The target is a DUF5615 domain-containing protein from Acidimicrobiales, possibly a single domain of it.

Target sequence: MKFLIDQNRSPRLAELLRDGGHDAVHTLELGLERAPDDELLVLAASQERIIVSGDTDFGALLALRDRRSPSVVLFRSRHTFTADDQYALIRDHLDDIAPDLEAGAVVVITDDRIRVRRLPLLHDEQQ

The starting minibinder, 65 residues long: SREKFDRLLEIFAKLYRANGFSEEEIAEFRERMERYAKLIDNIEALLEIMMVSFKRAVREKRRAQ

Here is the predicted structure of the unmutated complex.
Amino acid sequence: MKFLIDQNRSPRLAELLRDGGHDAVHTLELGLERAPDDELLVLAASQERIIVSGDTDFGALLALRDRRSPSVVLFRSRHTFTADDQYALIRDHLDDIAPDLEAGAVVVITDDRIRVRRLPLLHDEQQ
Amino acid sequence: SREKFDRLLEIFAKLYRANGFSEEEIAEFRERMERYAKLIDNIEALLEIMMVSFKRAVREKRRAQ
């Protein structure tokens, strides 16, 4: 799968995902470590990349964007999650969440659960 | 097309000036759009990035008033 790792995650997470056979790039590697999140959403969508971040602002931006892409994995955890922990969580659950990530979803990973919401977030009248 | 990209940059630079942004702010915008242009071949995606950037910049400037 293709990933864009946001500045608030370690570049090591991108390395781990690449070693696992994924196409992962960190914003530092693109010179975009200070790029605004709204621009990163458009970049990720254009490249069919899943954003991996801890910045909860992506939820509000996705709601305003009101589209089916890009998918986002949000880590909402205490500061004890290492890049290795984050990679293991993605690796171990990917088969279960990959259909959602491919269709367009926000996957929220907390210390005790994984929650999935399909995109667009504000779309409840179309069934 | 590099010509379409350059034309869009010039249009947005004029929009930034009309809204009171400094030449330093415009230069930062141009530099960032050049980075996206190296990553994106689709001119419509580049235009969308320019539009979201400009809308955010104007919104933030109005809040600071």

The target's site spans helices and loops, combining nonpolar Leu30, Leu32, Ala35, Pro36, Val42 and Leu43 with acidic Asp38 and Glu39 and basic Arg65 and Arg67. Gly31, Ser46 and Gln47 complete it. All structures and binding outcomes here are computed rather than measured.

## Candidate 1

Binder Tyr36 touches target Leu32 and Leu43, binder Ile40 touches Leu43, and binder Tyr36 and Ser53 hydrogen-bond to target Glu39. Does p.Tyr36Trp/p.Ile40Ala/p.Ser53Thr improve binding?

No, predicted binding is far worse, with no reliable pose. Crowding by tryptophan or lost isoleucine packing could contribute. The starting design remains the running best.

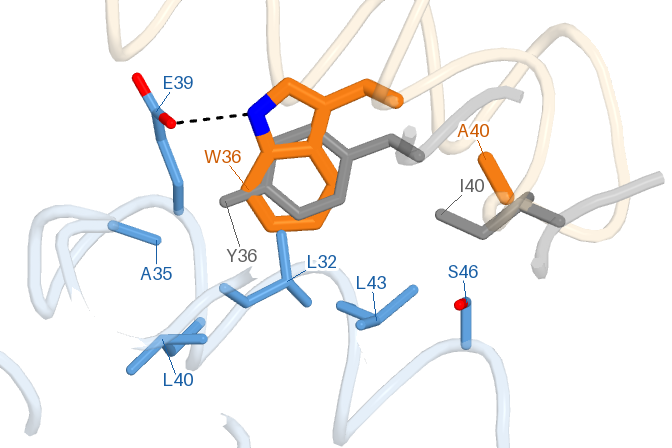
Substitutions p.Tyr36Trp/p.Ile40Ala near target Leu32, Glu39 and Leu43, with old side chains gray, new ones orange and target residues blue. Only one of the repeated predictions is pictured each time, with dashes for its possible hydrogen bonds; a bond that most other predictions lack is treated as absent in the text.

## Candidate 2

Binder Tyr36 offers its hydroxyl to target Glu39. Would p.Tyr36Phe tighten or loosen the grip?

Neither, by prediction, so it is set aside. Phenylalanine loses the hydrogen bond but still meets target Leu32, Glu39 and Leu43, suggesting that the ring suffices in this background.

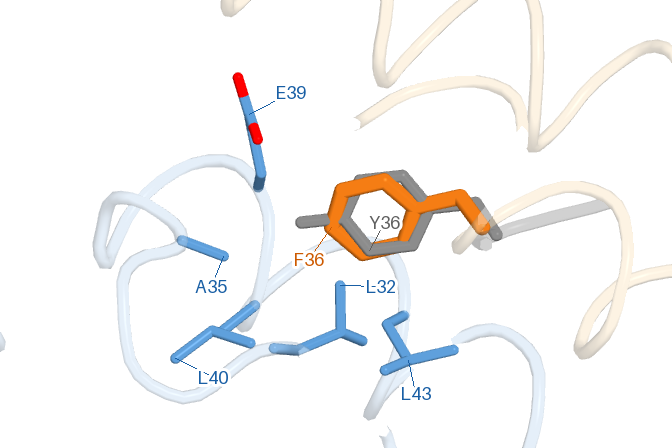
Substitution p.Tyr36Phe beside target Leu32, Glu39 and Leu43.

## Candidate 3

Binder Arg32 and Ser53 engage target Glu39, while binder Glu48 pairs with target Arg65 and Arg67. What would you anticipate from p.Arg32Glu/p.Glu48Leu/p.Ser53Gly?

A large predicted decline. No dependable complex emerges, plausibly because the substitutions together remove salt bridges and a hydrogen bond while placing an acid near Glu39.

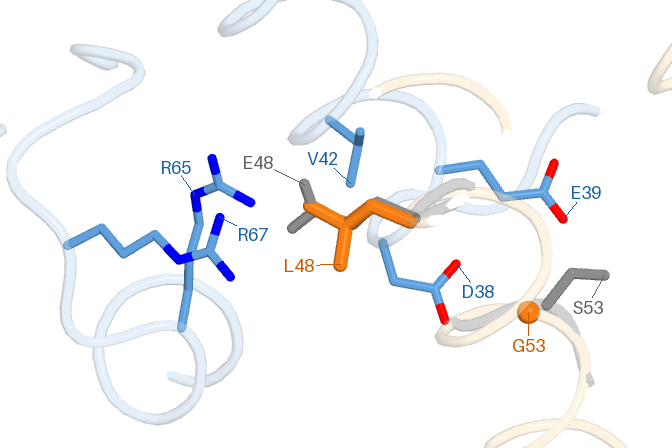
Substitutions p.Glu48Leu/p.Ser53Gly overlaid on the earlier pose, with target Glu39, Arg65 and Arg67.

## Candidate 4

Binder Ile40 meets target Leu43, binder Ser53 bonds to target Glu39, and binder Arg56 bridges target Asp38 and Glu39. Is it true that p.Ile40Trp/p.Ser53Glu/p.Arg56Gln would impair recognition?

True, modelled recognition suffers greatly, and the binder's placement becomes uncertain. Losing a positive charge and adding a negative one probably suits this acidic patch poorly, though tryptophan's bulk may also matter.

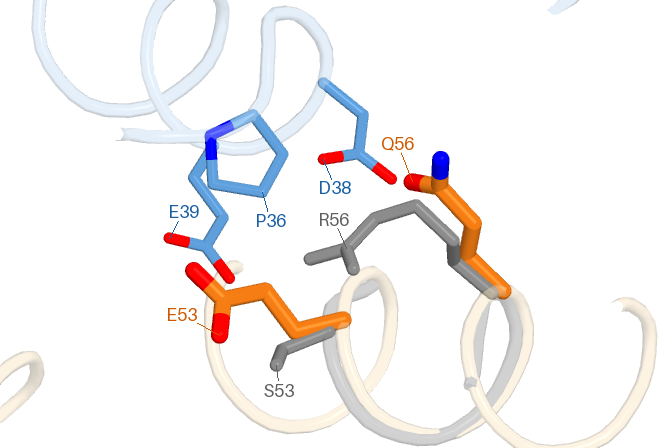
Substitutions p.Ser53Glu/p.Arg56Gln overlaid on the earlier pose, with target Pro36, Asp38 and Glu39.

## Candidate 5

Binder Ile49, in helix 3, rests against target Glu39 and Val42. Does p.Ile49Arg make a better binder?

No, it is predicted to make a far worse one, without a trustworthy pose. Despite the nearby acid, this position seems to need nonpolar packing, and burying a long, charged side chain is costly.

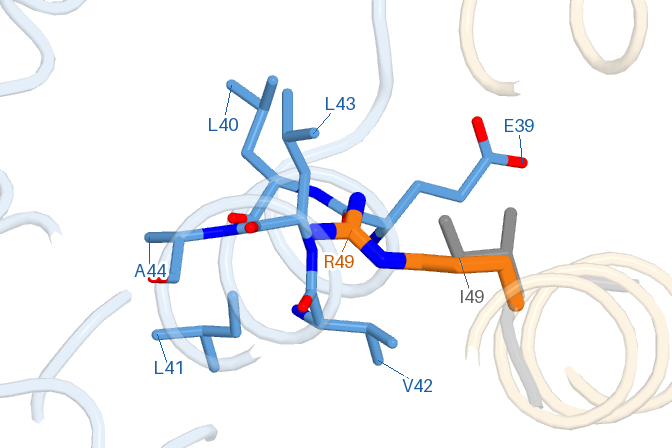
Substitution p.Ile49Arg overlaid on the earlier pose, with target Glu39, Val42 and Leu43.

## Candidate 6

Binder Arg35 hydrogen-bonds to target Gly31's backbone, binder Leu39 contacts target Leu30, Leu43 and Gln47, and binder Glu48 pairs with target Arg65 and Arg67. Does p.Arg35Ala/p.Leu39Ile/p.Glu48Lys strengthen binding?

No, computed binding worsens. Ile39 preserves its contacts and binder Ile49 gains target Leu43, but Ala35 touches only target Leu32, and Lys48 merely grazes target Val42. Lost polar bonds and repulsion from the arginines are likely causes.

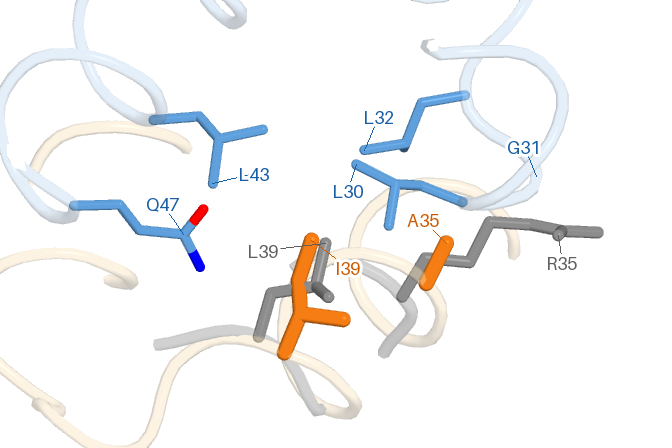
Substitutions p.Arg35Ala/p.Leu39Ile near target Leu30, Gly31, Leu32 and Leu43.

## Candidate 7

Binder Ile40 lies against target Leu43, while binder Ser53 and Arg56 engage the target's acidic patch. Would p.Ile40Val/p.Ser53Tyr/p.Arg56Trp tighten or loosen the grip?

Loosen it sharply, the prediction says, leaving no credible pose. Two bulky aromatics may crowd the patch, and neither can replace arginine's salt bridges.

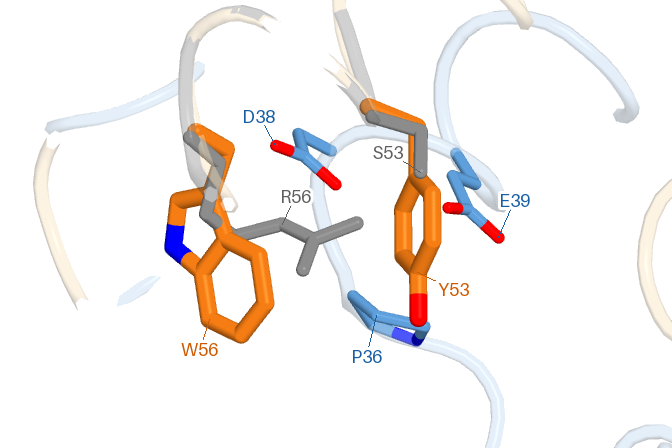
Substitutions p.Ser53Tyr/p.Arg56Trp overlaid on the earlier pose, with target Pro36, Asp38 and Glu39.

## Candidate 8

Binder Ile40 and Ile49 cover target Leu43 and Val42, and binder Glu48 pairs with the target's arginines. What would you expect from p.Ile40Leu/p.Glu48Arg/p.Ile49Asp?

A steep decline in predicted binding, with no settled placement. Arg48 would face positive charges and Asp49 would approach target Glu39, so repulsion probably compounds lost packing.

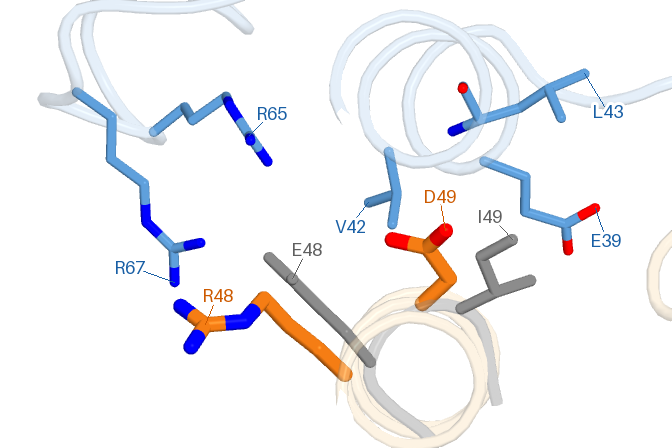
Substitutions p.Glu48Arg/p.Ile49Asp overlaid on the earlier pose, with target Glu39, Val42, Arg65 and Arg67.

## Candidate 9

Binder Glu44, in helix 3, makes no lasting target contact. Is it true that p.Glu44Ala would impair recognition?

Not true; predicted recognition improves, and this becomes the running best. Ala44 also lacks lasting contacts, so these do not explain the gain. Alanine's preference for helices is one possibility.

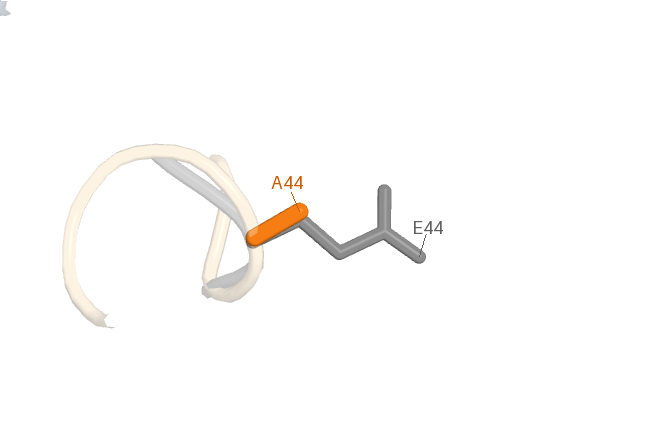
Substitution p.Glu44Ala, with no target residue close enough to draw.

## Candidate 10

Binder Met33, in helix 2, just brushes target Glu39. Does adding p.Met33Ala make a better binder?

No, a worse one in the model. Ala33 loses that touch, although binder Ile49 gains target Leu43. Methionine's bulk may help support neighboring interface side chains.

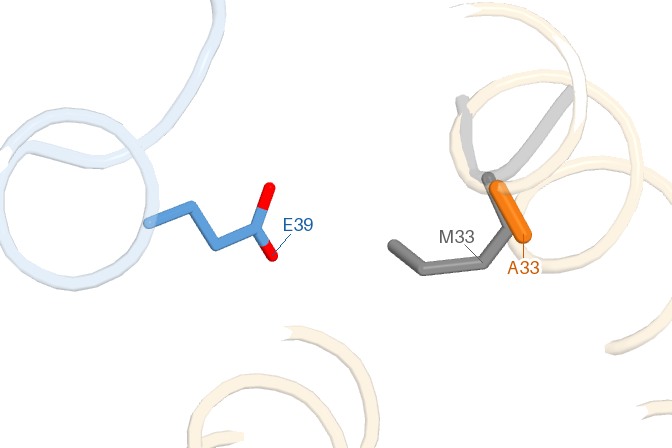
Substitution p.Met33Ala near target Glu39.

## Candidate 11

Binder Tyr36 still touches target Leu32 and Leu43 and hydrogen-bonds to target Glu39. With binder Ala44 in place, does p.Tyr36Phe improve binding?

No, it is predicted to bind worse. The ring keeps its packing and the hydrogen bond disappears, as in candidate 2. The cost apparently depends on background, in a way the contacts leave unexplained.

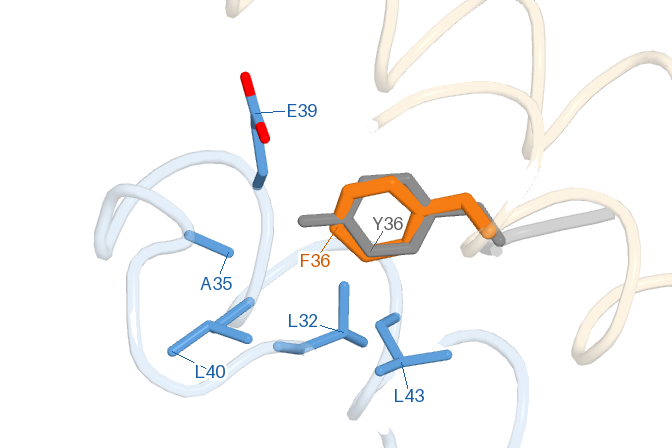
Substitution p.Tyr36Phe among target Leu32, Glu39 and Leu43.

## Candidate 12

Binder Leu39 leans on target Leu30 and Leu43 and makes a backbone hydrogen bond to target Gln47. Would p.Leu39Val tighten or loosen the grip?

Likely neither, as modelled, and the running best stands. The shorter valine loses both leucine contacts but retains the backbone bond, suggesting that this packing is dispensable.

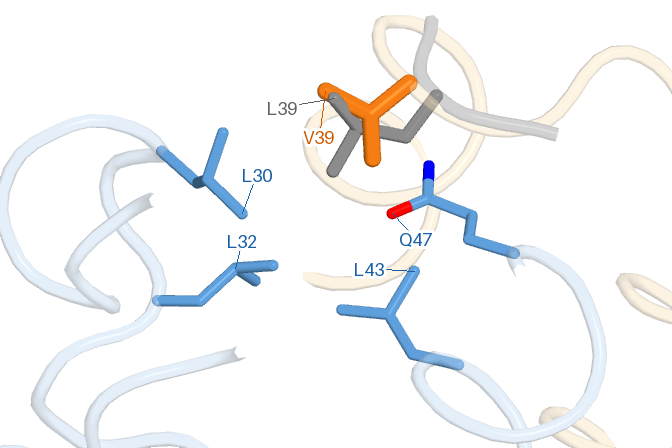
Substitution p.Leu39Val near target Leu30, Leu43 and Gln47.

## Candidate 13

Binder Arg7, in helix 1, has no persistent target contact, while binder Tyr36 and Leu39 cover the target's leucines and bond to its Glu39 and Gln47. What would you anticipate from p.Arg7Ala/p.Tyr36Phe/p.Leu39Val?

A predicted improvement, so all three join p.Glu44Ala in the running best. Phe36 loses the hydrogen bond but adds target Ala35 to its packing, Val39 keeps only its backbone bond, and Ala7 gains no contact. Binder Arg35 leaves target Leu32.

The ring may sit better in this combination. Neither interface substitution helps alone, and p.Arg7Ala is untested alone, so none earns individual credit.

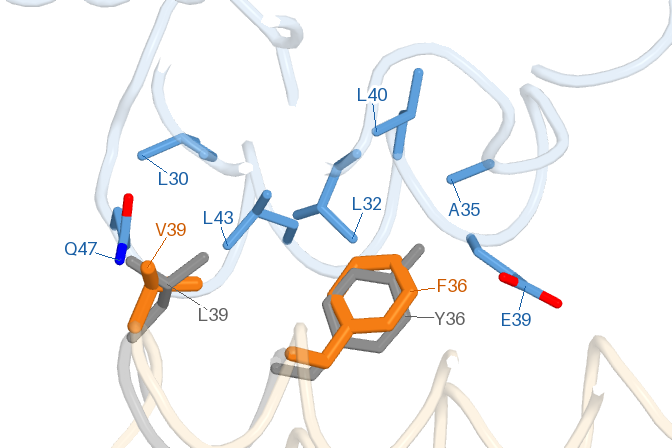
Substitutions p.Tyr36Phe/p.Leu39Val near target Leu32, Ala35, Leu43 and Gln47.

## Candidate 14

Binder Asp41 sits in a loop without consistently touching the target. Is it true that p.Asp41Gly would impair recognition?

Not true; computed recognition stays about level, and the substitution is not kept. Glycine makes no regular contact either, so this side chain probably contributes little.

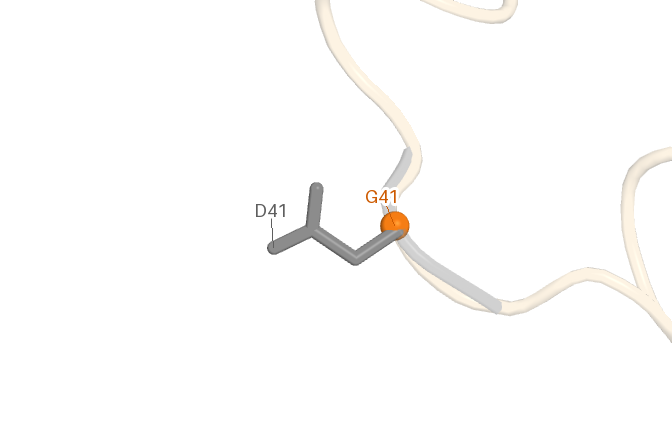
Substitution p.Asp41Gly, with no target residue near enough to show.

## Candidate 15

Binder Ala45, in helix 3, skims target Val42 and Ser46. Does p.Ala45Val make a better binder?

No, it is predicted to be much the same, so alanine stays. Valine settles against Ser46, but binder Glu48 loses its salt bridge to target Arg67, perhaps cancelling the gain.

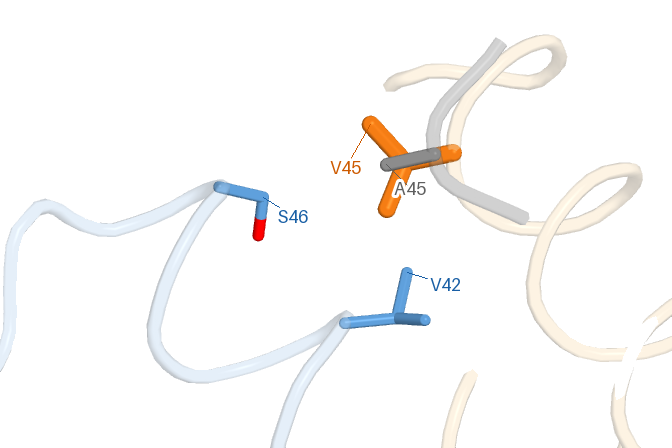
Substitution p.Ala45Val beside target Val42 and Ser46.

## Candidate 16

Binder Phe21, in a loop, and Met51 and Lys61, in helix 3, have no sustained target contacts. Does p.Phe21Leu/p.Met51Gln/p.Lys61Leu improve binding?

No, predicted binding is far worse. The replacements also stay off the interface, yet the pose shifts and binder Arg32 loses target Ala35. Disturbed packing within the binder is a possible cause.

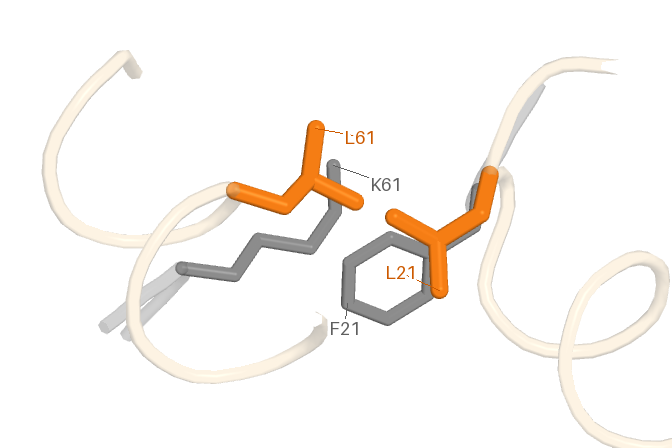
Substitutions p.Phe21Leu/p.Lys61Leu, with no target residue within drawing range.

## What the predictions favor

The overall best is candidate 13, which carries p.Arg7Ala/p.Tyr36Phe/p.Leu39Val/p.Glu44Ala. Its interface is confidently modelled, and it is predicted to bind better than the start.

Final sequence: SREKFDALLEIFAKLYRANGFSEEEIAEFRERMERFAKVIDNIAALLEIMMVSFKRAVREKRRAQ

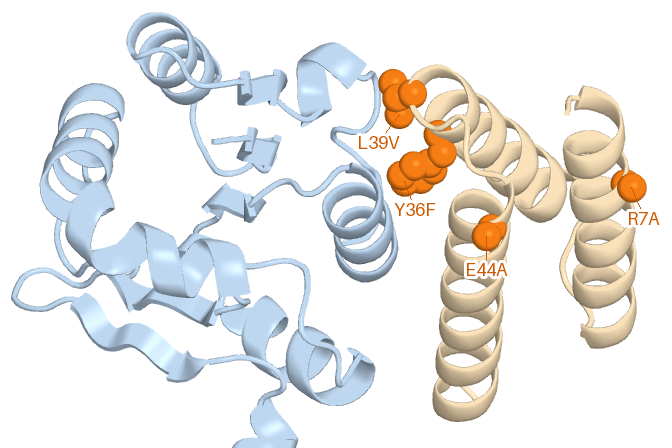
The final complex, with the target pale blue, the binder pale orange and side chains that differ from the start as orange spheres.

The predictions favor nonpolar packing flanked by complementary charges. An aromatic ring at binder position 36 and aliphatic Ile40, Ile49 and Val52 cover target Leu32, Ala35, Val42 and Leu43. Positive binder Arg32 and Arg56 and small, polar Ser53 meet the target's Asp38–Glu39 patch, while negative binder Glu48 pairs with target Arg65 and Arg67. Binder Arg35 bonds to target Gly31, and either leucine or valine at binder position 39 keeps the backbone bond to target Gln47.

On the binder, they favor Ala44 and Met33, and prefer Phe36 to tyrosine only alongside Ala7 and Val39. They disfavor charge at position 49. Combined substitutions also warn, less specifically, against removing or reversing the paired charges, enlarging Ser53, or assuming that residues away from the interface are free to change.